Designing a nanobody against lamprey kininogen-1-like protein

The target is a kininogen-1-like protein from lampreys (Petromyzontidae), possibly a single domain of it. Its site combines an acidic helix with a loop bearing lysines and threonines.

Target sequence: MASFTPTLLVLYLTAGYVAAFPFYPPMGGFTDLNPKSQDVKDVLDEFIEKTNEESENPNWEKIDTIFKVKREFIYEIHYKATVRWRETECPKTKATTYCATYNKTNVGKSYICDLDIILMPWKNYFSFSKSCY

Starting nanobody: QVQLQESGGGLVQAGGSLRLSCAASGTSFGIFLMGWYRQAPGKEREFVATILSKGTTDYADSVKGRFTISRDNAKNTVYLQMNSLKPEDTAVYYCAVRPKGRRLPGLGFGYWGQGTQVTVSS

Here is the predicted structure of the unmutated complex.
Amino acid sequence: MASFTPTLLVLYLTAGYVAAFPFYPPMGGFTDLNPKSQDVKDVLDEFIEKTNEESENPNWEKIDTIFKVKREFIYEIHYKATVRWRETECPKTKATTYCATYNKTNVGKSYICDLDIILMPWKNYFSFSKSCY
Amino acid sequence: QVQLQESGGGLVQAGGSLRLSCAASGTSFGIFLMGWYRQAPGKEREFVATILSKGTTDYADSVKGRFTISRDNAKNTVYLQMNSLKPEDTAVYYCAVRPKGRRLPGLGFGYWGQGTQVTVSS
């Protein structure tokens, strides 16, 4: 599991209460992350692998660039990222140890995509979506 | 750790048929890509056929129309039905798999079988 920032203070909210406790906002709030950090790498590598497993694209797809990534803790761990997503020309079915164009960012179609990833490692839960423009 | 058990190789006359099987064990999440490669004496290992978990297949030109790859996802087993065999098909046939999940380096297969000999006599 990747490292994360400490949990925010617990919110107490009592409507119409006589003795005031400090009102705290709901837990959460996105924190910008270093795109090169190990926890970002771990989460996005799992996203890439699962996306390729589910995709109908006959070629491997990958992230070329991470423009922004942020994380929020509530009852679940929520990552949001903006990336350059590339449909490579490396066929999944040829499954070789080498594809000369895999790392060439000028080969294949690319898109700017917003990623939304929710995980709960204690439940072995990982869900994701990708919206490209 | 994924383990592969191949079977079905042997000696067959030209024009005959064989069916290879390869069962994969040691995975909790199933297998994404399964395939067959072959290596004749003095030659490089060459692609024969692959199949994705969703059933998409690919074949080497030299075997199209004669060989059929299939898989049983419940058993994590891949099959190669080889019909109209030719002496040029003589080789050691290797099963290969890419398990589902993350953290496999590269684009290739993570696991290979020991190989099974197929010999086609003229």

All structures and binding effects here are inferred by computation rather than observed. Numbering is sequential along each chain, not by an antibody scheme. Each mutant is compared with its template, the best design so far.

What happens with L52T and K54Y in the binding loop CDR2, plus F109V in CDR3? Predicted binding is much weaker. In the template, Leu52 rests against target Lys92 and Thr93, Lys54 forms a salt bridge with target Glu56, and Phe109 meets target Ala95. Tyrosine lacks lysine's charge, a possible cause, but the mutant has no reliable pose to inspect.

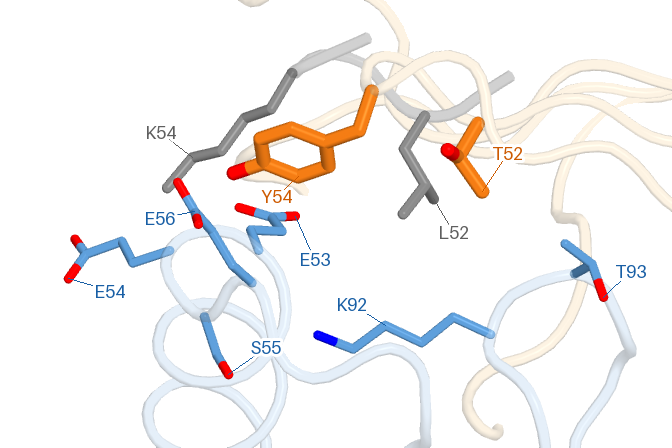
K54Y and L52T with target Glu54, Glu56, Lys92 and Thr93; old side chains are gray, new ones orange and target residues blue. In every panel, a dashed line is a polar contact in that particular model; the description keeps to bonds found in a majority of the models.

How do K54T, K100R and R103T fare? They come out far behind in the prediction, with no settled binding geometry. Position 100 stays positive, but the threonines cannot reproduce the salt bridges to target Glu56 and Asp42, which probably matters on this acidic surface.

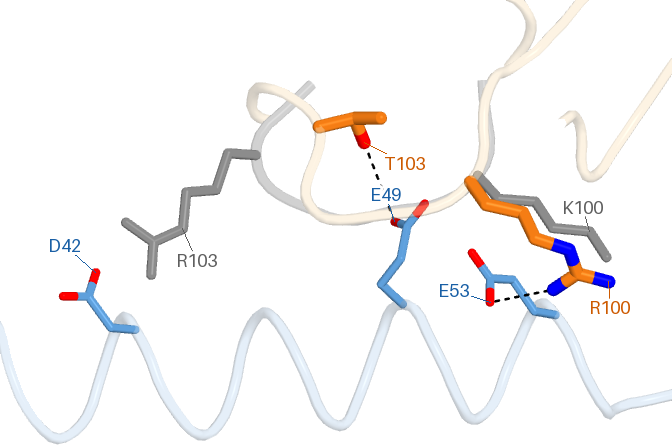
R103T and K100R with target Asp42, Glu49 and Glu53.

What about R102L and G108P, both in CDR3? Predicted affinity is much lower, and the mutant cannot be placed with confidence. Binder Arg102 only grazes target Glu49, as Gly108 does target Ala95 and Thr96, so the old contacts explain little.

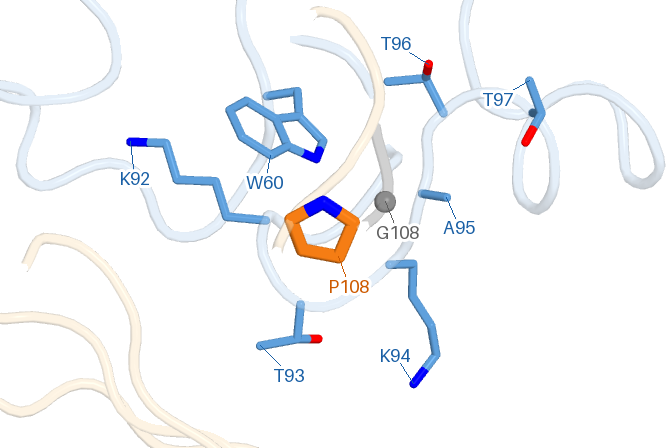
G108P with target Trp60 and the loop from Lys92 to Thr97.

What do L52D and F109N do? They are predicted to destabilize the complex greatly, leaving its arrangement uncertain. Two hydrophobic side chains become polar, plausibly sacrificing their packing against target Lys92, Thr93 and Ala95.

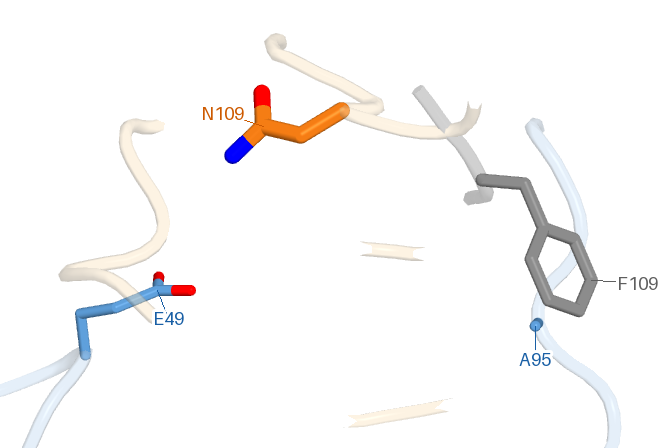
F109N, laid onto the template's pose, with target Glu49 and Ala95.

What if R102L, G108P and F109V come together? Predicted binding is stronger, and this becomes the template. Pro108 lies against target Thr96, Thr97 and Tyr98, while binder Leu33, Tyr37 and Phe47 gain contacts with target Thr93, Thr97 and Lys94, respectively. Binder Arg103 loses its bridge to target Asp42, and Leu107 leaves target Trp60 and Tyr102. Only F109V separates this mutant from the earlier R102L and G108P pair, so the smaller valine may let the proline settle onto the target loop.

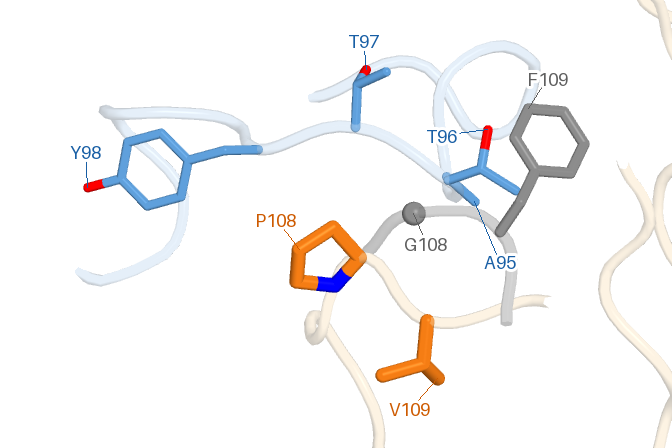
G108P and F109V with target Ala95, Thr96, Thr97 and Tyr98.

How does this template respond to L33F in CDR1, with L104F and P105V in CDR3? Predicted affinity is far lower, and no dependable pose emerges. Binder Leu33 fits against target Thr93 and Ala95, and Pro105 against target Asp45 and Ile48. An aromatic ring may crowd the first spot, while losing proline may loosen CDR3.

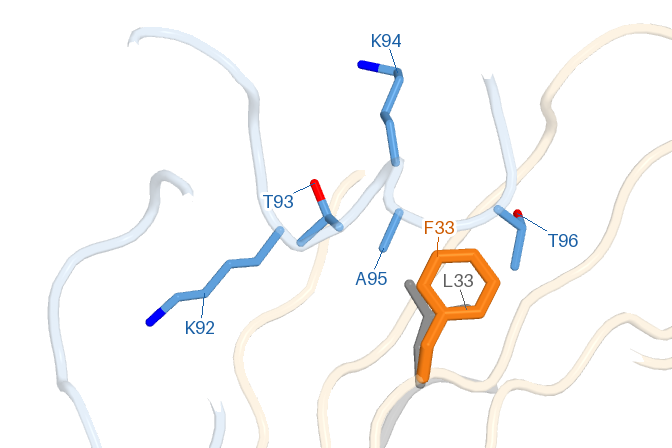
L33F, overlaid on the template's pose, with target Lys92 through Thr96.

And L33W, L104I and P105F at the same positions? These are predicted to weaken binding sharply, again without a clear pose. The same inferences apply, although neither mutant isolates a responsible substitution.

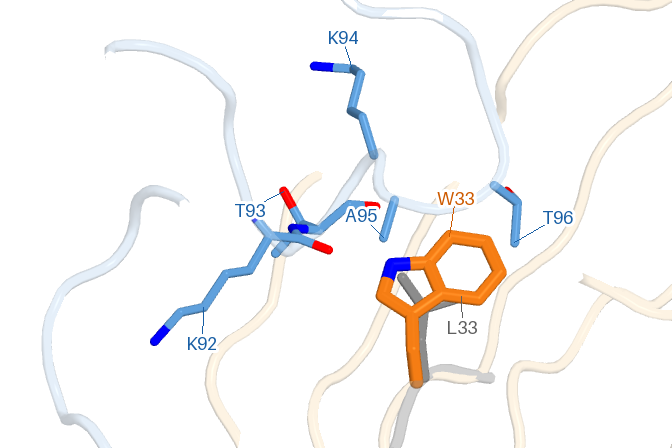
L33W, placed on the template's pose, with target Lys92 through Thr96.

What follows from two alanines, T57A and L104A? The mutant comes out far behind in the prediction, its placement unresolved. Binder Thr57 and Leu104 merely brush target Thr93 and Glu49, respectively, so their contacts do not account for the drop.

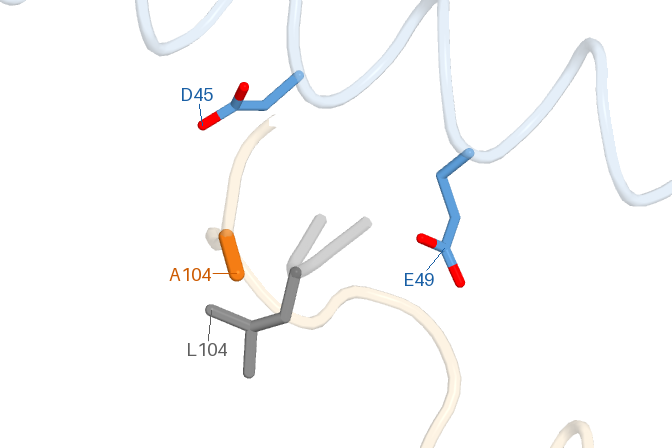
L104A with target Asp45 and Glu49.

What if L104A instead accompanies S53D and K100R? Predicted affinity is higher, and all three enter the template. Binder Arg100 adds a salt bridge to target Glu53, where lysine only packed, and the backbone of Ala104 hydrogen-bonds to target Glu49. Binder Asp53 makes no lasting target contact. Either new bond may help, but the credit cannot be divided.

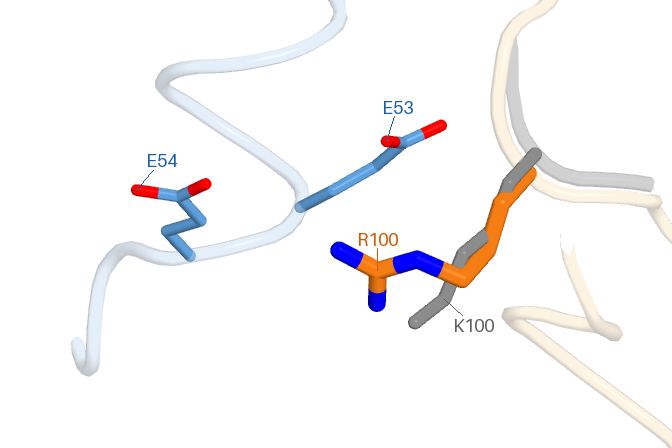
K100R with target Glu53 and Glu54.

Where do T56S and G106D lead? Predicted binding is much weaker. Binder Ser56 skims target Thr93 as threonine did, and position 106 shifts its faint contact from target Tyr102 to Ala100. Binder Leu33, Tyr37 and Phe47 lose their packing on target Thr93, Thr97 and Lys94, suggesting a disturbance well beyond the substitutions.

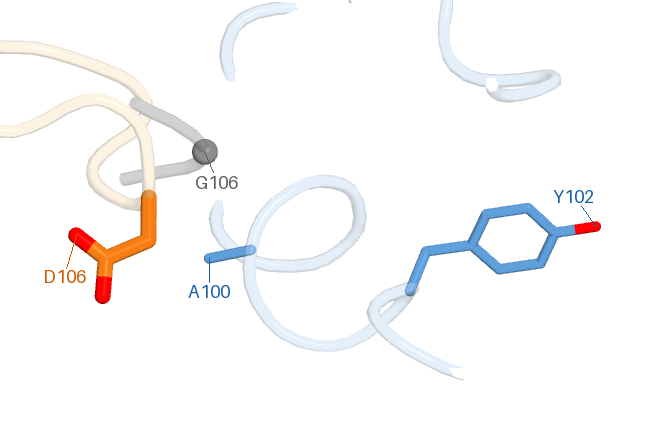
G106D with target Ala100 and Tyr102.

What is the effect of F29W, K54R and G106R? They are predicted to destabilize the complex severely. Binder Arg106 bridges to target Asp45 but sits near the like charge of target Lys41, Arg54 lacks the bridge to target Glu56, and Trp29 scarcely reaches target Asn124. Binder Phe32, Arg98 and Pro108 each lose a contact with the target loop. These costs apparently outweigh the new charge pair.

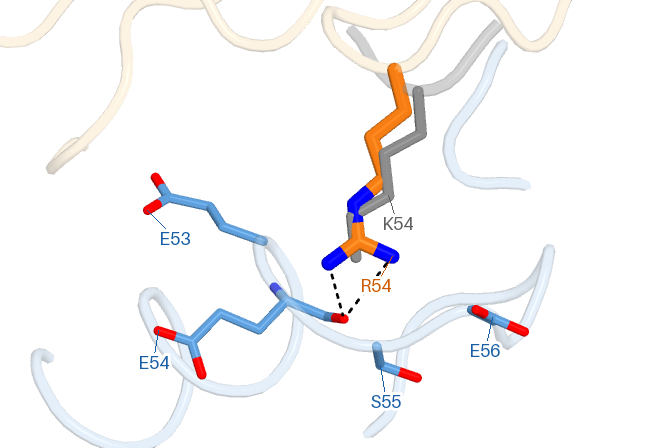
K54R with target Glu53, Glu54, Ser55 and Glu56.

How about F32W, R103Y and G106K? Predicted affinity is far lower, with no trustworthy pose. In the template, Phe32 lies against target Glu53 and Lys92, and Arg103 now pairs with target Glu46. Tyrosine forfeits that charge pair and tryptophan may be too bulky, though the effect of lysine at 106 cannot be separated.

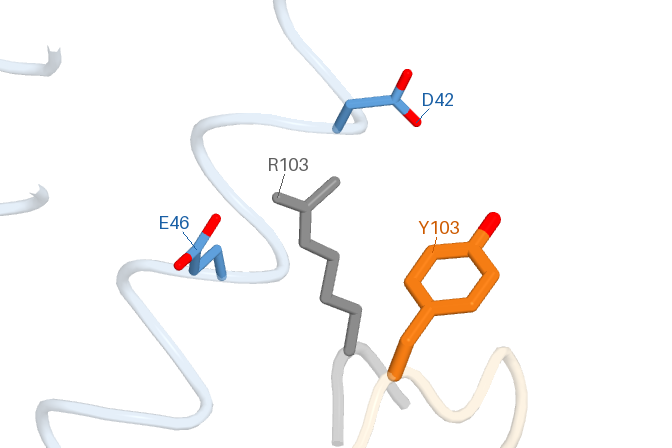
R103Y, superimposed on the template's pose, with target Asp42 and Glu46.

What comes of the reversion R100K together with L102G? The pair is predicted to strengthen binding and is carried forward. Binder Leu102 packs against target Glu49 in the template, whereas Gly102 lightly touches target Asp45, Glu46, Glu49 and Glu53. Binder Arg98 gains packing on target Ala95, yet position 100 loses its salt bridge and Ala104 its hydrogen bond. The contacts do not readily explain the gain; perhaps glycine lets CDR3 sit with less strain.

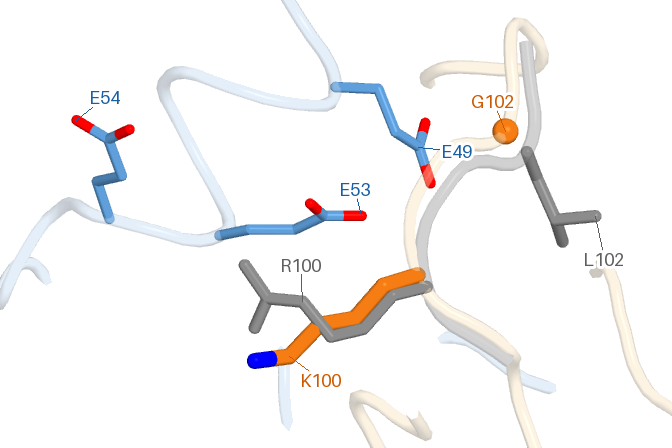
L102G and R100K with target Glu49, Glu53 and Glu54.

How do R98N, G106F and V109M compare? Predicted binding is far weaker, and the pose is uncertain. Binder Arg98 bridges to target Glu49, rests on target Trp60 and Ala95, and hydrogen-bonds to the latter's backbone. Short, neutral asparagine is unlikely to do all this, and the other substitutions add bulk where contact is light.

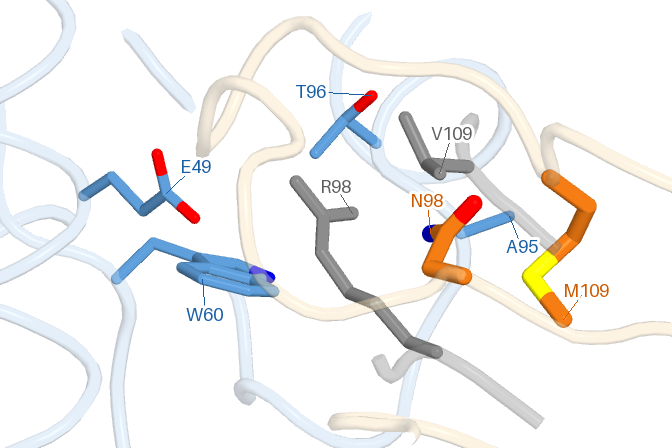
R98N and V109M with target Glu49, Trp60, Ala95 and Thr96.

What do K100N and P108K bring? The mutant comes out far behind in the prediction and finds no convincing position. It removes a positive charge beside target Glu53 and trades the rigid ring against target Thr97 and Tyr98 for a flexible, charged chain. Either could be costly.

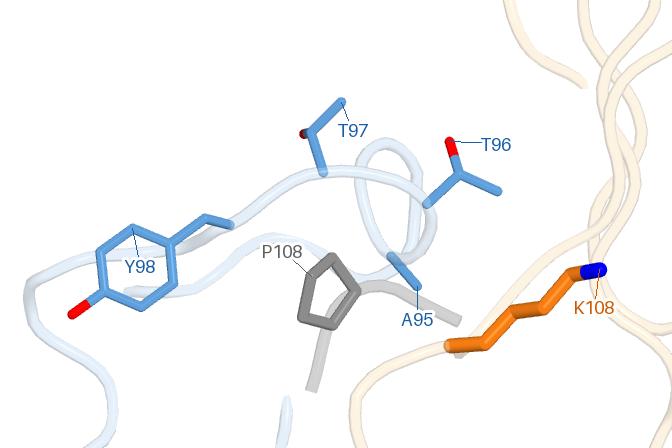
P108K, set on the template's pose, with target Ala95 through Tyr98.

What happens with L33D, R98W and P105Y? They are predicted to weaken binding greatly, leaving no firm pose. Aspartate puts charge where leucine meets target Thr93 and Ala95, tryptophan cannot form a salt bridge with target Glu49, and tyrosine replaces the compact proline beside target Ile48. Each may contribute.

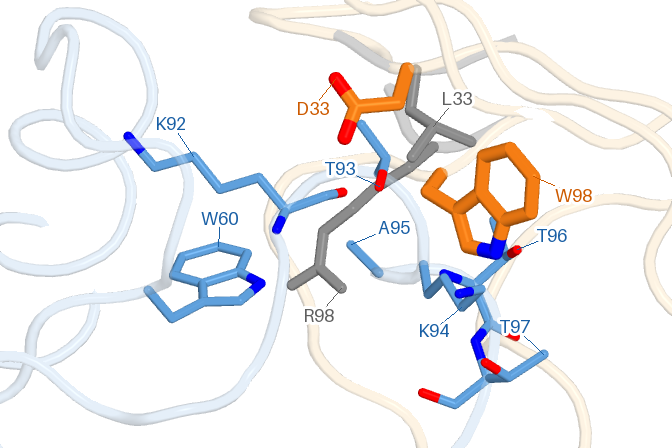
R98W and L33D, laid over the template's pose, with target Trp60 and Lys92 through Thr97.

And L52H with K54N in CDR2? Predicted affinity is much lower, and the geometry is unresolved. As with earlier substitutions here, likely costs are leucine's packing on target Lys92 and Thr93 and lysine's bridge to target Glu56.

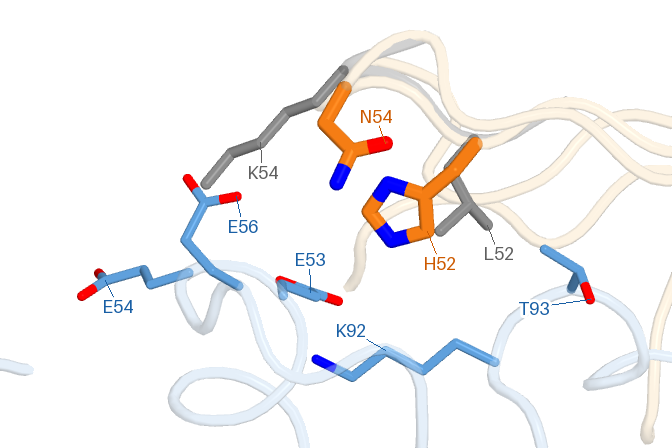
K54N and L52H with target Glu54, Glu56, Lys92 and Thr93.

The best design carries S53D, R102G, L104A, G108P and F109V, and comes out far ahead of the starting nanobody in the prediction, with a confidently modelled interface.

Final sequence: QVQLQESGGGLVQAGGSLRLSCAASGTSFGIFLMGWYRQAPGKEREFVATILDKGTTDYADSVKGRFTISRDNAKNTVYLQMNSLKPEDTAVYYCAVRPKGGRAPGLPVGYWGQGTQVTVSS

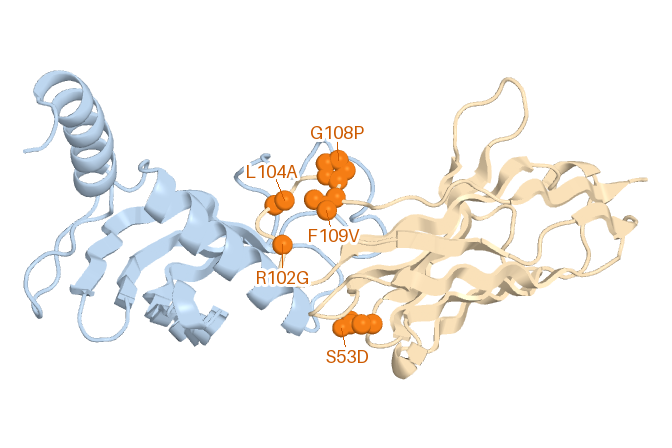
The final complex, with the target pale blue, the binder pale orange and side chains that differ from the start as orange spheres.

Along the target's acidic face, the predictions favor well-placed positive side chains: binder Lys54, Arg98 and Arg103 pair with target Glu56, Glu49 and Glu46, while binder Lys100 and the Gly101 backbone meet target Glu53. Nearby, they favor small residues at binder positions 102 and 104, with Pro105 against the helix.

At the target loop, they favor hydrophobic packing from binder Phe32, Leu33, Leu52 and framework Tyr37 and Phe47, polar bonds from Thr50 and Asp58, and Pro108 accompanied by Val109. They disfavor mutants that remove the binder's salt bridges at 54 or 98, make 52 polar, put aromatic or acidic residues at 33, or replace Pro105 or Gly106. Because the substitutions come in groups, these preferences apply most safely to combinations.